# Shaping a minibinder against an OmpR/PhoB-type domain

The starting design is an 83-residue minibinder that lays its first two helices and their connecting loop against a largely hydrophobic patch. Its target is an OmpR/PhoB-type domain-containing protein from Sphingomonadales, possibly represented here by a single domain.

Target sequence: MNAGATALGVPAATVQLHVADLTLDLIFRRASRAGRRVLLHPREWDVLVYFAWNRNRPITAAELRRHVWEQDHDPKTNSVAVHISRLRDAVDRDFDQPLIHTIRRGSRLNFYLFTDQPQVLEAWGNA

Starting binder: NALRLEKLNLFEQIIQVALKNPKYIDKSAEKLMKYMFSLIDPETGRKLFKEYKKAKEAGDEEGAKKVYRKALRKIREAKRKLQ

A model of the two together, with the target as the first chain:
């Protein structure tokens, strides 16, 4: 496959971010997991990129609203959980290793984790 | 740290693509660009994103390229401080 790179050193095809077997093409906004394309709506793409940028640490729904939805509340009732459910179905459902984790405190959402590392999940998932 | 350096390396690559093929960085990339400008120091990043939005909304390709070149210099400066 020809790269098409120029004499100016511009990367030829894409700028990719990798988390375990997940690959994000940041230029063409495409995701694949273990080489299989993951089809995402634009909002789910934005959330996934934010998770990947901020992996291995707690991410609250409020943080997602602020950075992905760019506001403190949404007149349509905040539906972060709906978008996370769709994202989980697209990214994790058919794979042995889930990357998206919902951590609750009792019945309440505490935060999300995006991680492929068992030690990170152990550190935050039991808290 | 290593994660910040990784993010700055990716940001630099995205800027280089934007300089060569500006149409790949359209309105749908605005949230990513806002986040990436914030990886530079808070004040400079905010200023550059404001200039970026102004240029993109006006269809000012040369203005946008000037912003990308400024960002590239600041990215490289930030990377040097991490090493």
């Amino acid at each position: 496959m020809n790269a098409g790179a120029t004499a100016l050193g511009v990367p030829a095809a894409t700028v990719q971010l990798h988390v375990a077997d997940l690959t994000l093409d940041l230029i063409f906004r495409r995701a694949s997991r273990a080489g299989r394309r993951v089809l995402l709506h634009p909002r789910e793409w934005d959330v996934l990129v934010y998770f990947a940028w901020n992996r291995n640490r707690p991410i609250t729904a409020a943080e997602l609203r602020r950075h992905v939805w760019e506001q403190d509340h949404d007149p349509k009732t905040n539906s972060v959980a709906v978008h996370i459910s769709r994202l989980r179905d697209a990214v994790d459902r058919d794979f042995d290793q889930p990357l998206i984790h919902t951590i609750r405190r009792g019945s309440r959402l505490n935060f999300y984790l995006f991680t492929d590392q068992p030690q990170v999940l152990e550190a935050w998932g039991n808290a | 740290n290593a994660l910040r350096l990784e993010k700055l390396n990716l940001f630099e690559q995205i800027i280089q693509v934007a300089l060569k093929n500006p149409k790949y960085i359209d309105k749908s990339a605005e949230k990513l660009m806002k986040y990436m400008f914030s990886l530079i120091d808070p004040e400079t990043g905010r200023k550059l994103f404001k200039e970026y939005k102004k240029a993109k909304e006006a269809g000012d390709e040369e203005g946008a390229k000037k912003v990308y070149r400024k960002a590239l210099r600041k990215i490289r400066e930030a990377k040097r401080k991490l090493q």

The structures and effects on binding described here are computed predictions, not measurements.

The binder's first helix covers target V15, L17, L26, I27 and W53 and forms a salt bridge with target R55. The loop rests on target I27 and F28, while the second helix also gathers around target W53. Each variant carries substitutions in the binder and is compared with the working design, the best so far.

## Around the target's W53 and R29

What happens when K7Q, D26T and F49Y are combined? Binder K7 lies against target W53 and hydrogen-bonds to its backbone; the other two make no steady target contact. The modelled interface deteriorates sharply. Q7 keeps both interactions, but contacts shift toward target Y50, R55 and H67 and away from V15, I27 and F28. No single substitution can be blamed.

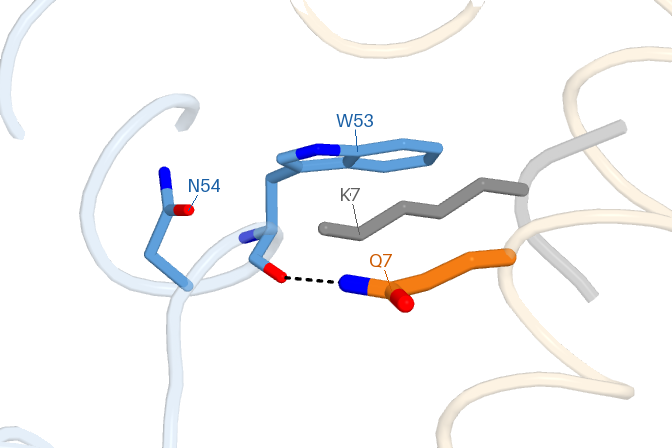
K7Q is shown beside target W53 and N54, with the old side chain gray, the new one orange and target residues blue. Dashes in these pictures mark polar contacts in a single prediction; only those that persist from model to model count as bonds in the text.

Binder M36 also leans on target W53, so how does M36I fare? It is predicted to bind worse. I36 loses that contact, despite gains elsewhere, suggesting that the shorter, branched isoleucine lacks methionine's reach.

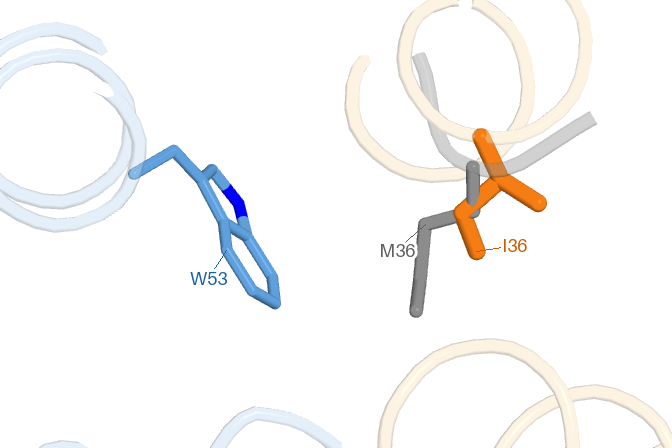
M36I is shown with target W53.

What does S28G do, where the serine only grazes target R29? The substitution is computed to be favorable and enters the working design. Glycine remains just as peripheral, but binder D26 gains a salt bridge to target R29, and binder Y35 reaches target Y50. Removing the side chain may let its neighbors settle differently.

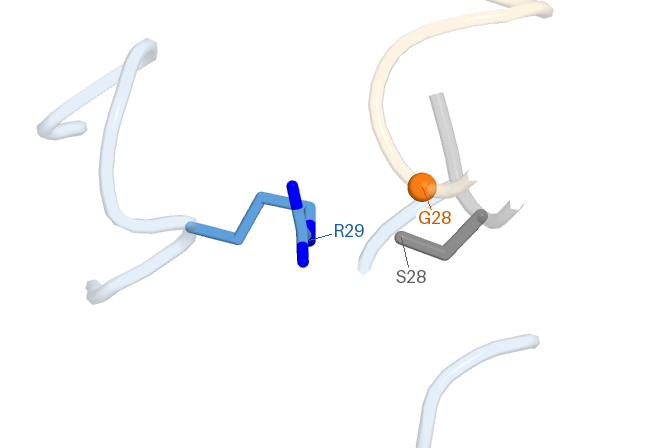
S28G is shown near target R29.

## Along the two helices

Binder E6 pairs with target R55, K31 lies against target D46 and V68, and Y35 covers target Y50 and W53. What follows from E6D, K31R and Y35S? The modelled interaction gets weaker. The pose shifts, although D6 keeps its salt bridge, R31 forms bridges to target D46 and E70, and S35 hydrogen-bonds to target W53. Lost packing on target Y50, or the arginine's closeness to positively charged target R43, may outweigh these polar gains.

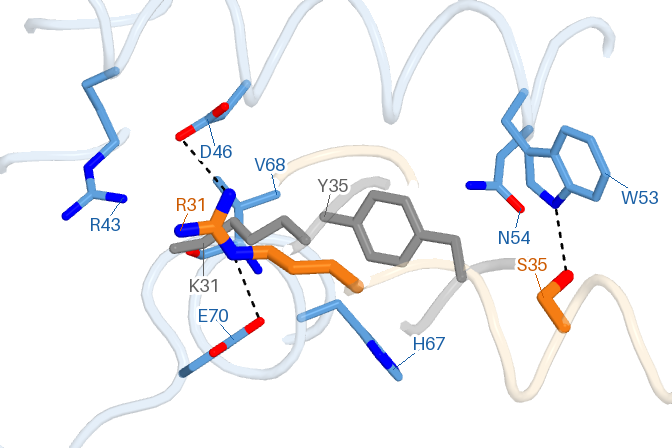
K31R and Y35S appear among target R43, D46, W53, V68 and E70.

What if E6D, at that same salt bridge, accompanies Q13L, whose glutamine rests on target V15? This pair is predicted to be strongly deleterious. No reliable pose emerges, so contacts cannot explain the result.

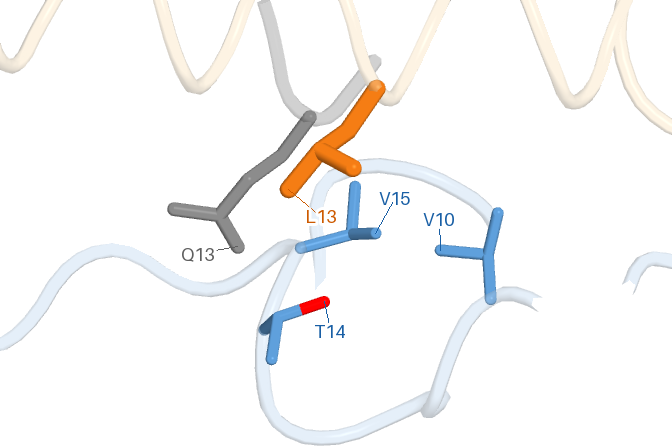
Q13L is shown with target V10, T14 and V15.

How does K7Q behave alone, replacing the lysine that holds target W53? It is computed to be unfavorable. Glutamine preserves the packing and backbone hydrogen bond, leaving no evident cause among the contacts.

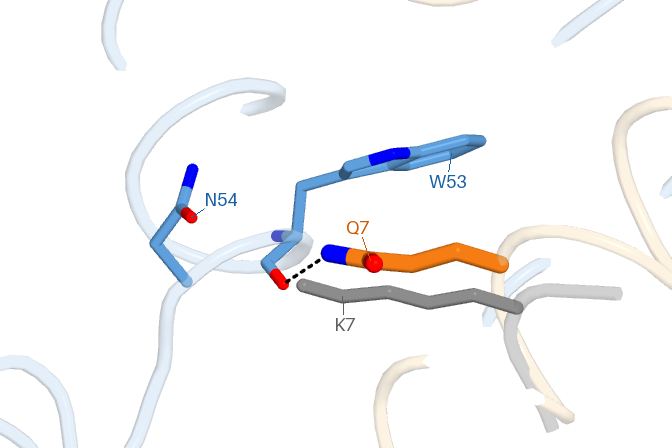
K7Q appears next to target W53 and N54.

Suppose K7Q comes with K20A, which removes a lysine lacking steady target contact, and Y35L, at the tyrosine on target Y50 and W53. What then? The modelled interface improves, and all three are carried forward. Q7 and L35 retain their predecessors' partners, while A20 makes no steady contact. Since K7Q alone was unfavorable, the benefit probably involves the other substitutions. Leucine may fit the aromatic pair more comfortably, but its effect is not isolated.

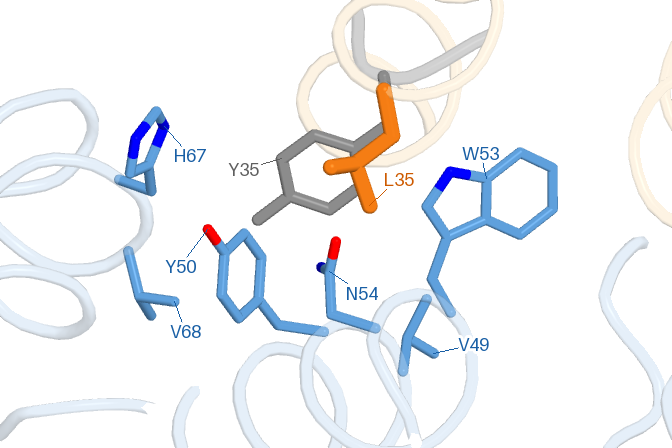
Y35L is shown among target V49, Y50, W53 and H67.

## Beside the target's L26 and I27

Binder A29 hardly reaches target R29, while L39 sits against target W53. What is the effect of A29H with L39S? The variant is predicted to bind better and becomes the working design. H29 hydrogen-bonds to the backbone of target L26 and I27 and lies against I27, whereas S39 only skims W53. The new backbone bonds plausibly outweigh the lost packing, though the substitutions are not tested separately.

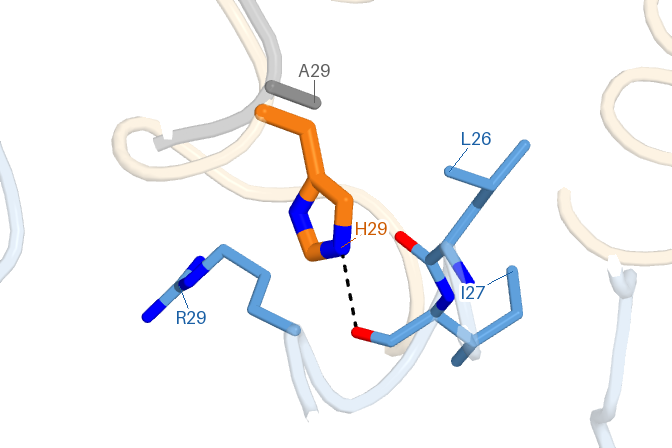
A29H is shown with target L26, I27 and R29.

Where does L32Q lead, given that this leucine contacts target L26? It is predicted to be roughly neutral and is not kept. Q32 retains the contact and adds a hydrogen bond to that residue's backbone, but binder H29 stops packing against target I27. Gains and losses may cancel.

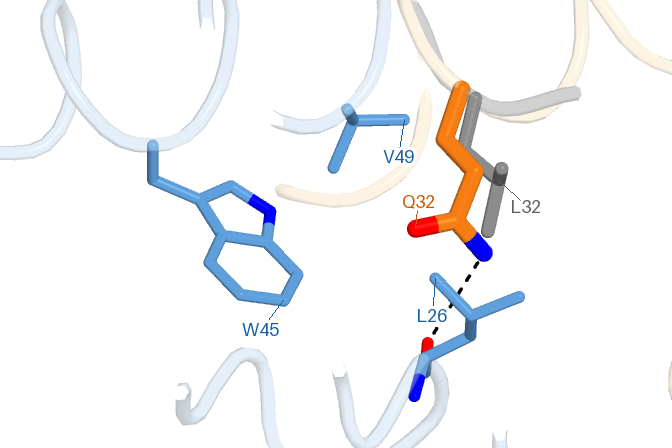
L32Q appears beside target L26, W45 and V49.

How do E6M, Y24L and M36Q act together? The original residues respectively pair with target R55, cover target A13, I27 and F28, and touch target W53. The modelled interaction weakens. Q36 still reaches W53, but M6 cannot form the salt bridge and L24 only brushes the tyrosine's partners. Either loss could contribute.

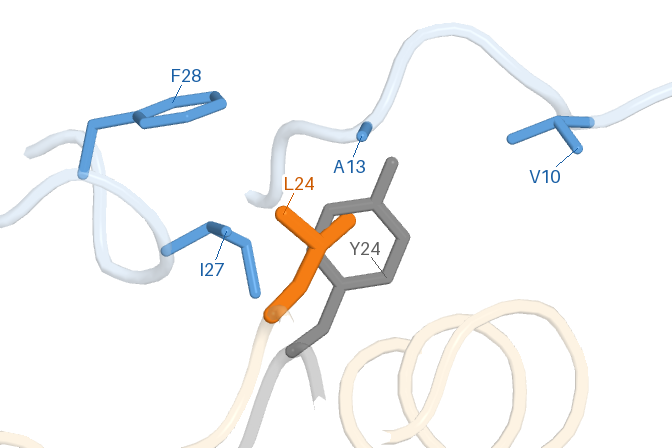
Y24L is shown with target V10, A13, I27 and F28.

Binder I25 grazes target I27, L32 meets target L26, and L35 rests on target Y50 and W53. What comes of I25Q, L32K and L35H? Predicted binding is far worse, and the binder cannot be placed with confidence. Exchanging three hydrophobic side chains for polar or charged ones may disrupt the binding face or the binder's own packing.

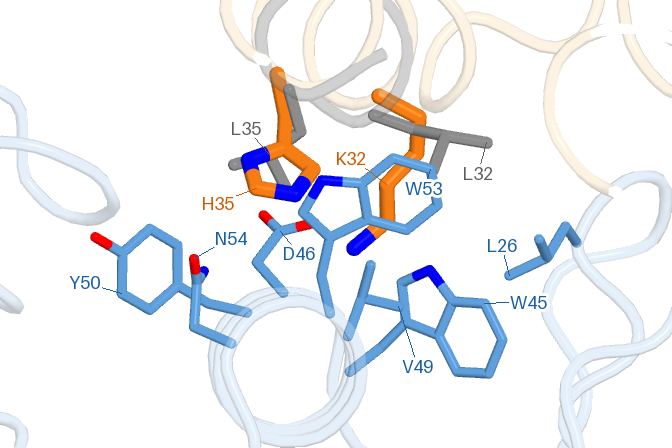
L35H and L32K, laid onto the earlier design's pose, appear near target L26, V49, Y50 and W53.

## The acidic edge and the hydrophobic patch

What changes with L3M and K31M, when the leucine scarcely meets target W53 and R55 and the lysine lies along target D46 and V68? Predicted binding is about the same, so the working design stays. M3 settles against target R55, and M31 contacts target D46, V49, Y50 and V68. Binder position 31 may therefore need a long side chain more than a positive charge.

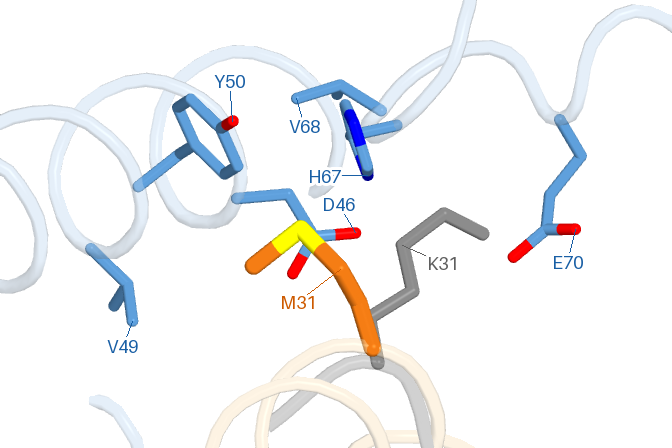
K31M is shown among target D46, V49, Y50 and V68.

And if that lysine undergoes K31D, alongside L10F at the leucine touching target L17 and W53? The combination is computed to be highly unfavorable. F10 adds contacts with target V15 and Q16, but D31 brings negative charge close to target D46 and E70. Repulsion is a likely cause, although the bulky phenylalanine may share responsibility.

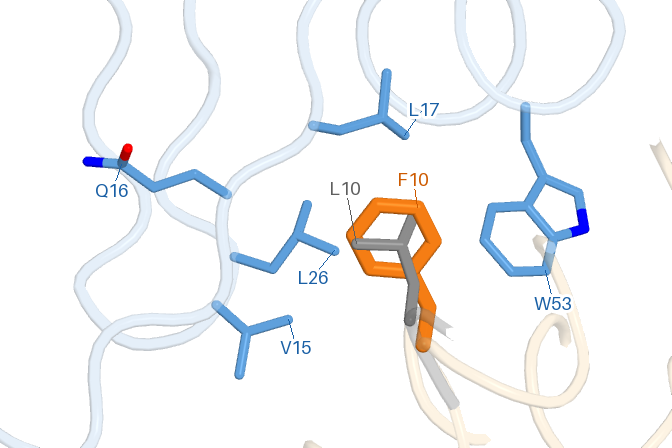
L10F appears with target V15, Q16, L17 and W53.

Binder I14 touches target V15 and I27, V17 touches target I27, and L32 touches target L26. How do I14M, V17I and L32I compare? The modelled interaction holds about steady, and none is adopted. Old partners remain, while M14 adds target L26, I17 adds target A13 and T14, and I32 adds target V49 and W53. This patch seems to accept several hydrophobic shapes without rewarding every extra contact.

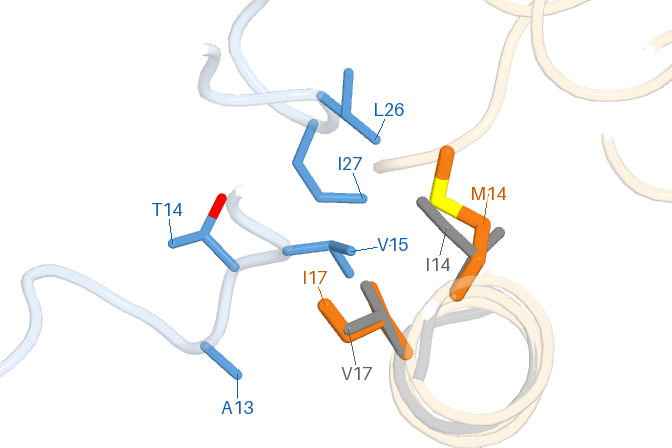
V17I and I14M are shown with target A13, T14, V15, L26 and I27.

What about I14W, Y24L and H29Y? All three original residues lie against target I27, with the histidine also bonding to the backbone there and at target L26. The set is predicted to be about neutral and is left aside. W14 adds target L26, while L24 keeps only target I27. Y29 loses the bond to L26, retains the one to I27 and reaches target R29. The larger rings may compensate for reduced loop contact.

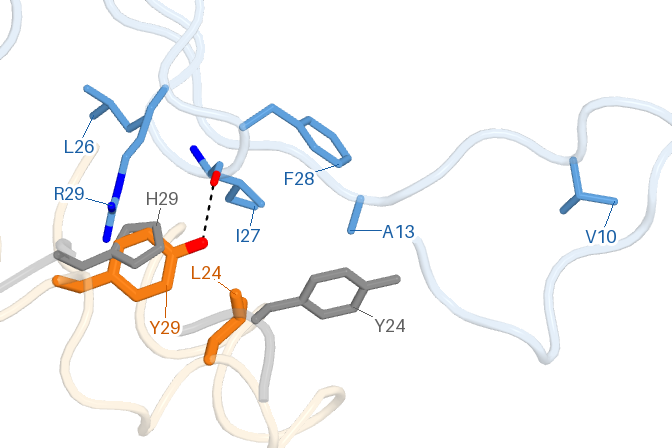
H29Y and Y24L appear near target A13, L26, I27, F28 and R29.

With binder L3 at the fringe of target W53 and R55, and L35 against target Y50 and W53, what do L3V and L35V bring? The modelled interface deteriorates. V3 stays peripheral and V35 keeps both partners, while binder E30 approaches the like-charged target E70. That repulsion could matter, as could valine's shorter reach and lower preference for helices.

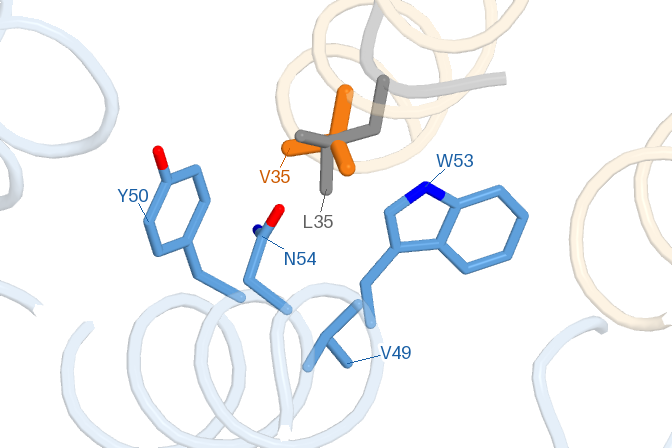
L35V is shown beside target V49, Y50, W53 and N54.

## The whole interface

The best design overall carries K7Q, K20A, S28G, A29H, Y35L and L39S. It is predicted to bind far better than the start, with a confidently modelled interface.

Final binder: NALRLEQLNLFEQIIQVALANPKYIDKGHEKLMKLMFSSIDPETGRKLFKEYKKAKEAGDEEGAKKVYRKALRKIREAKRKLQ

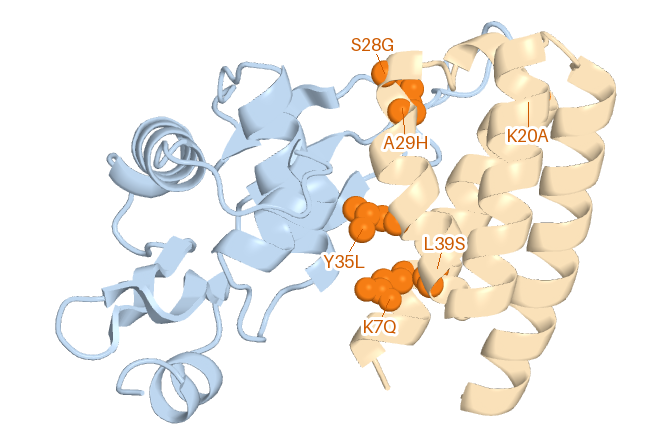
The final complex shows the target in pale blue and the binder in pale orange, with side chains that differ from the start as orange spheres.

The predictions favor hydrophobic coverage of target V15, L17, L26 and I27 by binder positions 10, 14, 17 and 32, though glutamine is tolerated at 32. Around target Y50 and W53, they favor designs with leucine at binder position 35 and a long methionine at 36. The best model also has glycine at 28, histidine at 29 bonding to the target backbone, tyrosine at 24 spanning target A13, I27 and F28, and glutamate at 6 paired with target R55. Binder position 7 bonds to the backbone of target W53, with lysine preferred to glutamine in the direct comparison, while position 31 accepts lysine or methionine.

The predictions discourage isoleucine at binder position 36. Less certainly, because these substitutions came in combinations, they also discourage an acid at 31, small or polar residues at 35, and several simultaneous polar replacements on the hydrophobic face.